The target is the aspartate carbamoyltransferase regulatory chain.

Target sequence: MEQSELMVRRIKEGTVIDHIDEGKGIQVLNALRIDGSDGSLITIALNVPSGKFKKKDIIKVENKFLKDDDTNKLAVIAPKATINMIKDYKLVEKRRVSLPNEIDRIFRCSNPDCVTNSTEHIESIMDVIDKEGRVLKCRYCSRVLDVNQLKYN

Starting binder sequence: SLEFDDDDVMEELYKVLKENPNIPIEELGLKLFDRLGKKHGIEANEEQRKDYAIDALSQVKDVMIILELVNSPQMERVFQDIMQYLEELIKQQ

Folding the sequences together gives this model.
């Protein structure tokens, strides 16, 4: 088989996560639990030149689209990332990630005494009180956190 | 950094390559910015023009990656020239 035929492949549908800060690509894969176990073809490119002075990471996942929980995790890890949705070989949506007004379930409150960290099975809710400063507040115990201090459930 | 509409950037790329298939990559970037900037009324001094040319090339590369448009010998050459050019710029800092 000729090598050039194998190198020219177009994605019919799926997601391309672009503008991931250099070095964050593997962390994004882990947080989104993208490991190929469902048979999806995954391509990751690390340290790709991006403009004059910096590099970025890029992730392509065939036949998969991100859910809201995924995009919320992505906004925390890679705040400058863009999500590129491809359908029928066309870019149908391109958007920059942004923090929502509230984030439930996916993060654990850092207060060990919070009711959401007990055996009561109460799901966490984090209110985003400053999107630019990336500051959250737990709805149950009122602890104020920076998004970088959050741990995943 | 400066970003144009993805479809506009690619349309101008194809037009420039049709006129000059072997255009050197730095000249391609300048021509892309000159055409797109004129279209959108963007004024630039010479230093800004060089920076915006780099932004246009980087955007071309991004679109080619996202939509997998490296599908001919000409597009492969353009893509590799952009990558090499950007790598050289990064090394110089």

All structures here were computed, not measured, and so was every verdict on whether a change strengthened binding, weakened it or left it alone.

The first candidate carried S58Y, in the binder's third helix, and its predicted binding was weaker than that of the starting design. A small hydroxyl side chain became a bulky aromatic one. Neither version could be placed reliably on the target, so no particular contact could be blamed.

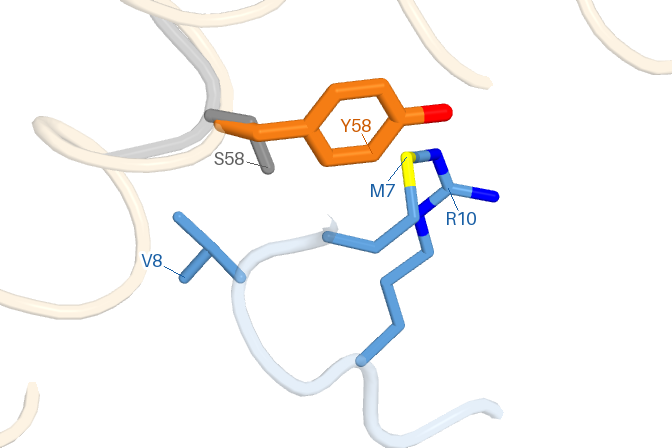
S58Y near target M7, V8 and R10, with the old binder overlaid on the new pose, the old side chain gray, the new one orange and target residues blue. Dashes in these pictures mark polar contacts in a single prediction; a bond that most other predictions lack is treated as absent in the text.

I54D, one turn earlier in that helix, was expected to reduce affinity. It put a negative charge in place of a branched hydrocarbon, but the binder's position was uncertain both before and after.

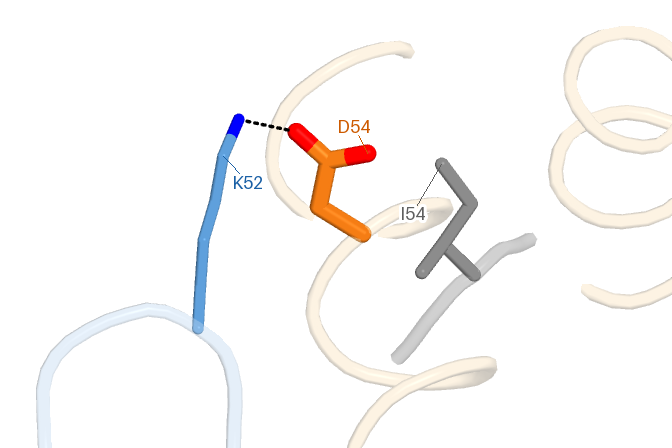
I54D beside target K52, with the old binder overlaid on the new pose.

In the fourth helix, M83V was predicted to diminish binding. Valine is shorter than methionine and less suited to a helix, although without a dependable pose neither property could be tied to the result.

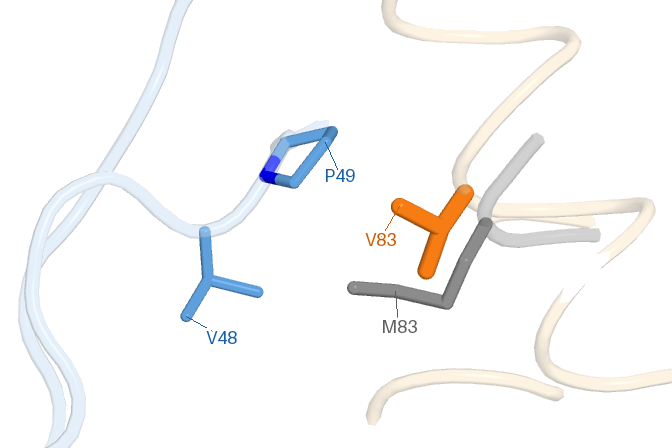
M83V shown with target V48 and P49.

With D6P, in the first helix, predicted binding was again weaker. Proline removed a charge and can disturb helical backbone hydrogen bonding. The binding geometry remained unresolved, leaving the cause open.

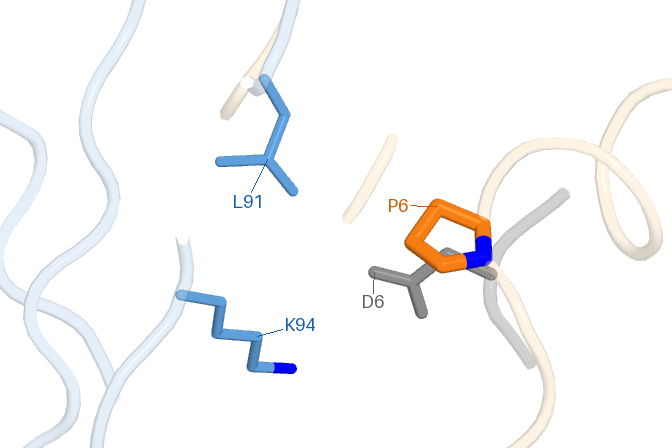
D6P shown with target L91 and K94.

The pair E3D/Q93N left expected affinity essentially unchanged. Each change shortened a side chain at one end of the binder while keeping its chemical character, and the binder still had no well-defined place on the target.

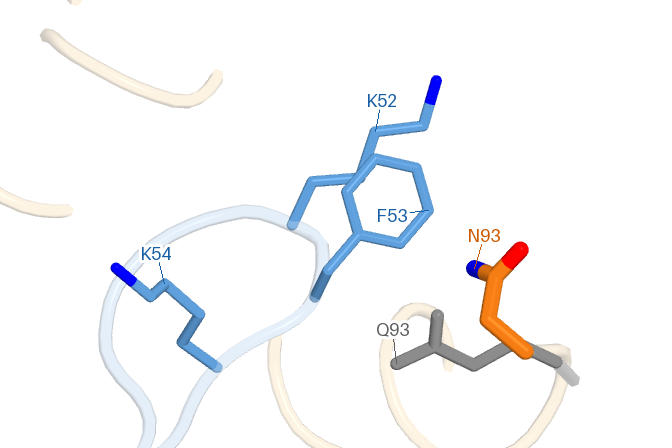
Q93N shown with target K52, F53 and K54.

E76L was predicted to diminish binding. Exchanging an acid for a hydrophobic side chain in the fourth helix did not settle the pose, so there were no trustworthy contacts to interpret.

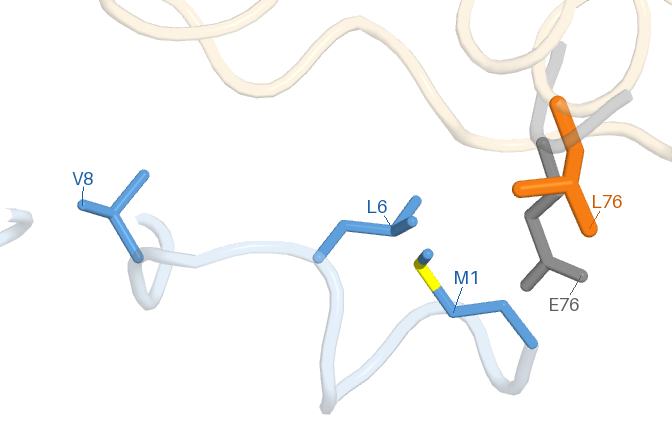
E76L shown with target M1, L6 and V8.

D62E, in the third helix, was expected to reduce affinity. It kept the negative charge and extended its reach by one carbon, but the docking stayed too uncertain to show why that mattered.

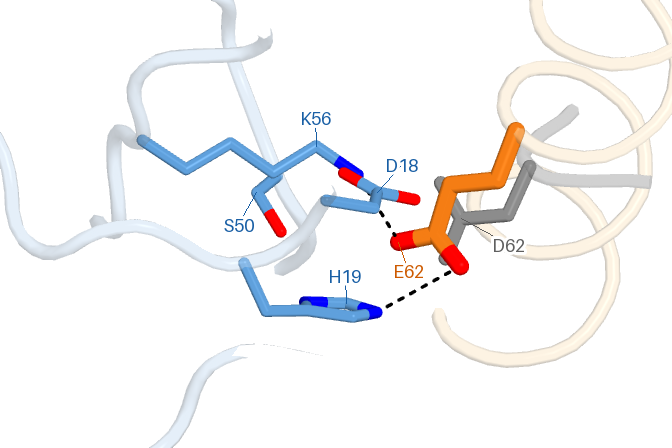
D62E shown with target D18, H19, S50 and K56.

Returning to binder position 6, D6M gave weaker predicted binding, still without a reliable pose. Methionine is comfortable in helices, so its sharing proline's outcome suggested that losing the aspartate mattered, beyond any backbone strain.

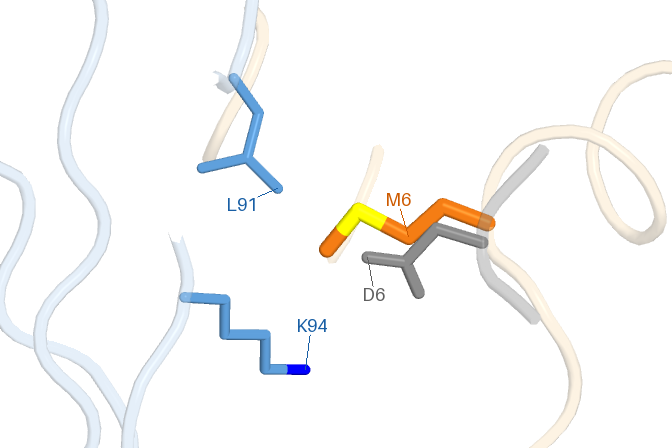
D6M shown with target L91 and K94.

E68Q, in the loop after the third helix, was predicted to boost binding and became the current lead. The binder now adopted a credible pose, with Q68 resting against target R10. An acid might have seemed the natural partner for arginine, yet the neutral amide fared better. Perhaps a charge was costly to accommodate at this spot, though the uncertain earlier pose prevented a direct comparison.

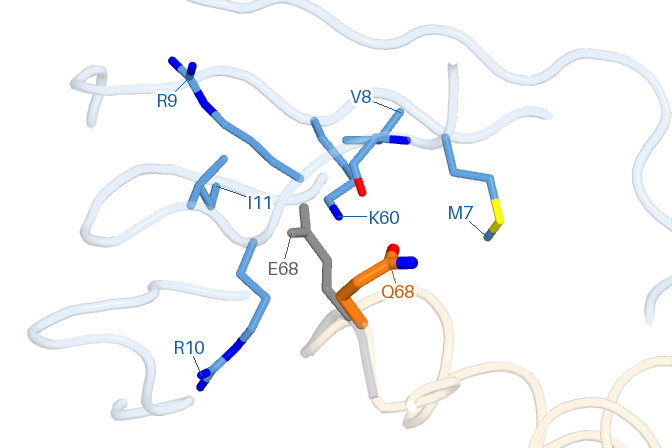
E68Q shown with target M7, V8, R9, R10, I11 and K60.

Adding L89E to the current lead weakened predicted binding. Binder L89, in the fourth helix, had lain against target F53, and with glutamate there the pose became uncertain again. A carboxylate was probably a poor substitute for leucine beside an aromatic ring.

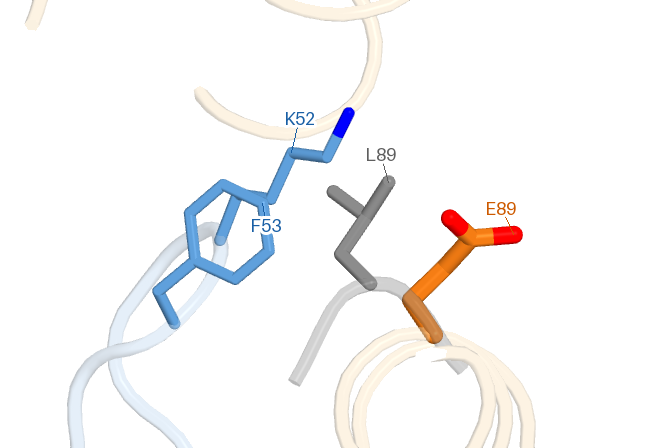
L89E shown with target K52 and F53.

Q68L/E87D was expected to reduce affinity. In the current lead, binder Q68 met target R10, while E87 in the fourth helix only grazed target P49. The candidate could no longer be placed reliably. Losing the polar amide may have hurt, but its effect could not be separated from that of shortening the acid.

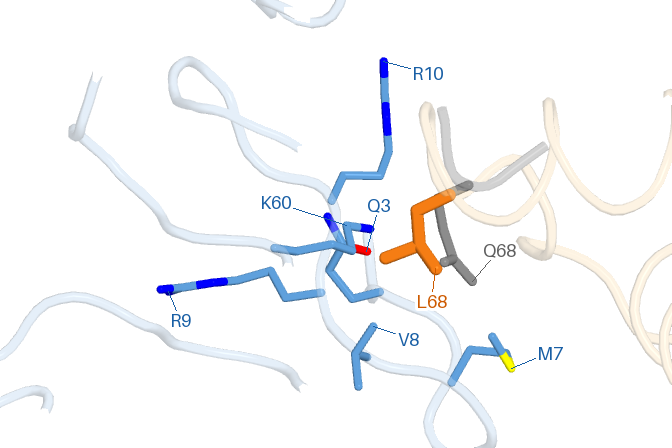
Q68L shown with target Q3, M7, V8, R9, R10 and K60.

For I90T, in the fourth helix, predicted binding was weaker. Isoleucine had reached across target P49, F53 and K55, whereas threonine kept only F53, and neighboring binder L89 lost its own contact with that ring. The smaller, more polar side chain apparently could not cover this patch, where a proline, a phenylalanine and the hydrocarbon stem of a lysine can all offer nonpolar surface.

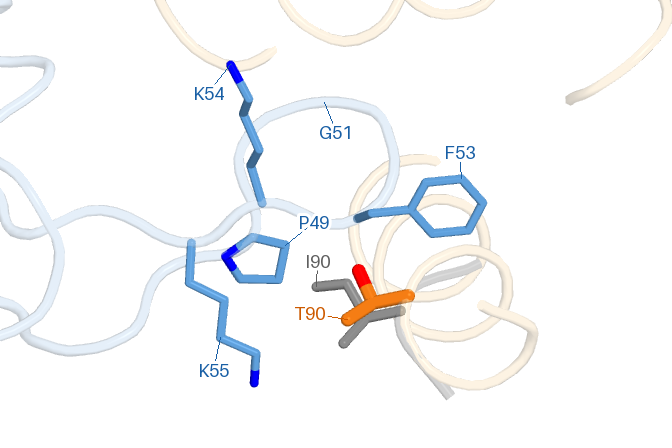
I90T shown with target P49, G51, F53, K54 and K55.

D62I/I65L, both in the third helix, was predicted to diminish binding sharply. Binder D62 had formed a salt bridge with target K56 and a hydrogen bond with H19, despite lying near the like-charged D18. Binder I65 had nestled against target I58 and made a backbone hydrogen bond with K60. After the changes, no dependable pose remained. Isoleucine could not supply the aspartate's polar interactions, and leucine's different branching may have fitted less well, but either change or both could have been responsible.

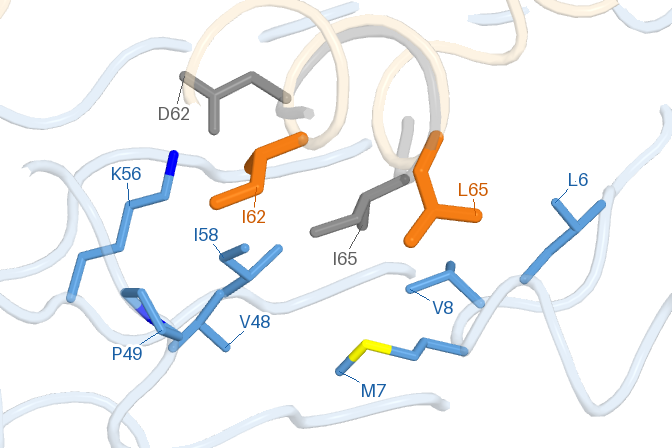
I65L and D62I shown with target L6, M7, V8, V48, P49, K56 and I58.

V60A/K61M, in the same helix, was expected to enhance affinity, and both changes were carried into the current lead. Binder position 60 made no consistent target contact as either valine or alanine. Binder K61 had hydrogen-bonded to the backbone of target P49, but it also held a positive charge close to target K56. Methionine gave up that bond and merely brushed target V48 and P49. Relief of repulsion was a plausible explanation, although K61M was never tried alone.

Elsewhere, binder Q68 gained a hydrogen bond to target K60, while binder L89 lost target F53 and binder I90 lost target K55. Those same losses had accompanied I90T, so they evidently did not decide an outcome by themselves.

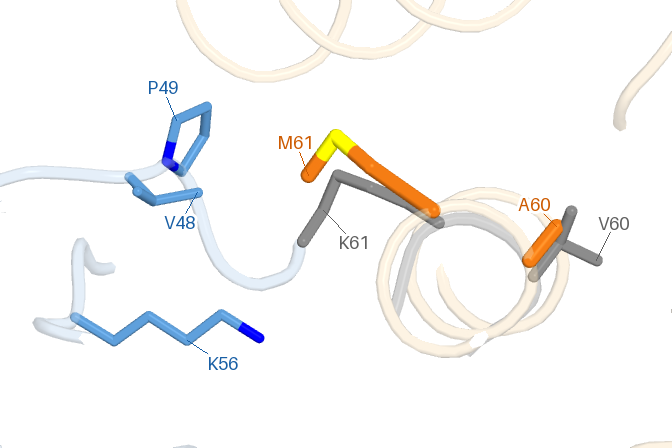
K61M and V60A shown with target V48, P49 and K56.

Predicted binding was weaker with I54V/L86S. In the third helix, valine preserved the contacts of I54 with target G51 and K52. In the fourth, L86 had lain against target P49 and G51, and serine replaced that packing with a hydrogen bond to the G51 backbone. Binder S58 lost its own bond to that backbone and binder E87 lost contact with P49, although binder L67 gained a backbone hydrogen bond with target R10. The new bonds seemingly did not repay what was lost around P49 and G51, but a contribution from I54V could not be excluded.

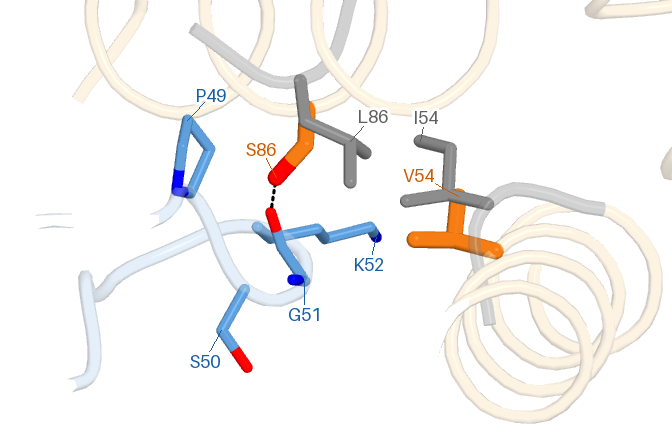
L86S and I54V shown with target P49, S50, G51 and K52.

Q68K was predicted to diminish binding. The loop glutamine had touched target V8 and R10 and hydrogen-bonded to target K60. Lysine lay along target R9 and R10 instead, lost the hydrogen bond and brought its positive charge close to R10. Repulsion in this basic neighborhood probably contributed, and the return of binder I90's contact with target K55 did not compensate.

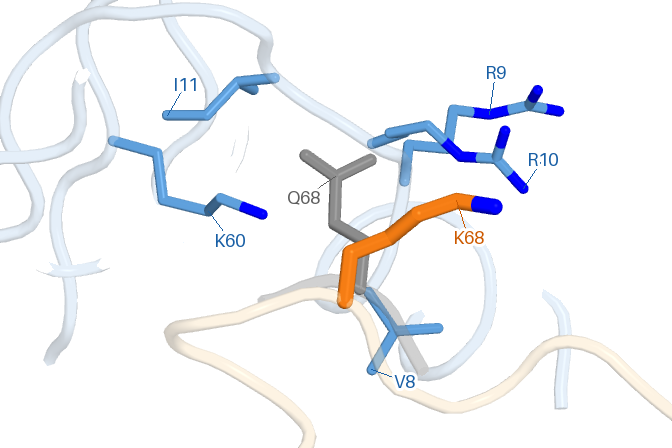
Q68K shown with target V8, R9, R10, I11 and K60.

Q68G made predicted binding far stronger and took over as the current lead. Glycine only skimmed target V8, R9 and R10 and gave up the hydrogen bond to target K60, while binder E3 lost a salt bridge with target K94. The gains appeared elsewhere: binder I65 now met target M7, and binder V70 and F79 both closed against target V8.

Removing the side chain, or freeing the loop's backbone, probably let these hydrophobic residues settle onto the target. That reading fitted the other variants, since glutamate, glutamine, leucine and lysine all needed room here, and glutamine may simply have been the most tolerable of them. A residue could thus help its neighbors while making little contact itself.

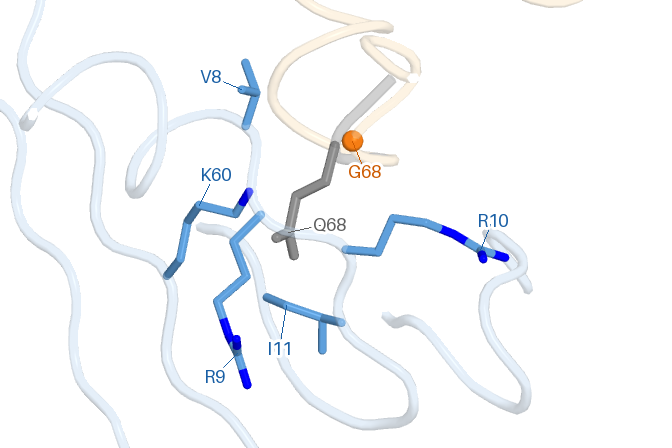
Q68G shown with target V8, R9, R10, I11 and K60.

The best design overall carried V60A/K61M/E68G relative to the start. It had a well-defined modelled interface and much stronger predicted binding.

Final binder sequence: SLEFDDDDVMEELYKVLKENPNIPIEELGLKLFDRLGKKHGIEANEEQRKDYAIDALSQAMDVMIILGLVNSPQMERVFQDIMQYLEELIKQQ

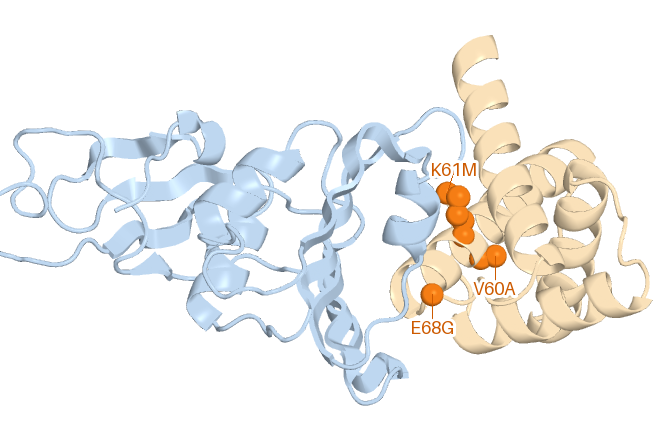
The whole final complex, with the target pale blue, the binder pale orange and side chains that differ from the start as orange spheres.

Against this target, the predictions favored an interface carried mainly by the binder's third and fourth helices and the loop between them. One hydrophobic group, binder M83, L86 and I90, covered target P49, with I90 extending to F53 and K55. Another, binder I65, V70 and F79, covered target M7 and V8, with I65 also meeting I58. Binder I66 lay against target V16 and N84, L67 against K90 and L91, and I54 against G51 and K52. These positions appeared to suit substantial nonpolar side chains, though V70, F79, I66 and L67 were never varied.

The favored polar residues had specific partners. Binder D62 engaged target H19 and K56, binder D6 and D51 formed salt bridges with target K94 and K52 respectively, and binder S58 and Q80 hydrogen-bonded to the target's G51 backbone and S4 respectively. The predictions also favored glycine at binder position 68 and, as a pair, alanine at 60 with uncharged methionine at 61. They argued against positive charges beside target R10 and probably K56, against smaller polar or acidic replacements along the P49 and F53 patch, and against disturbing binder D62 and I65 together.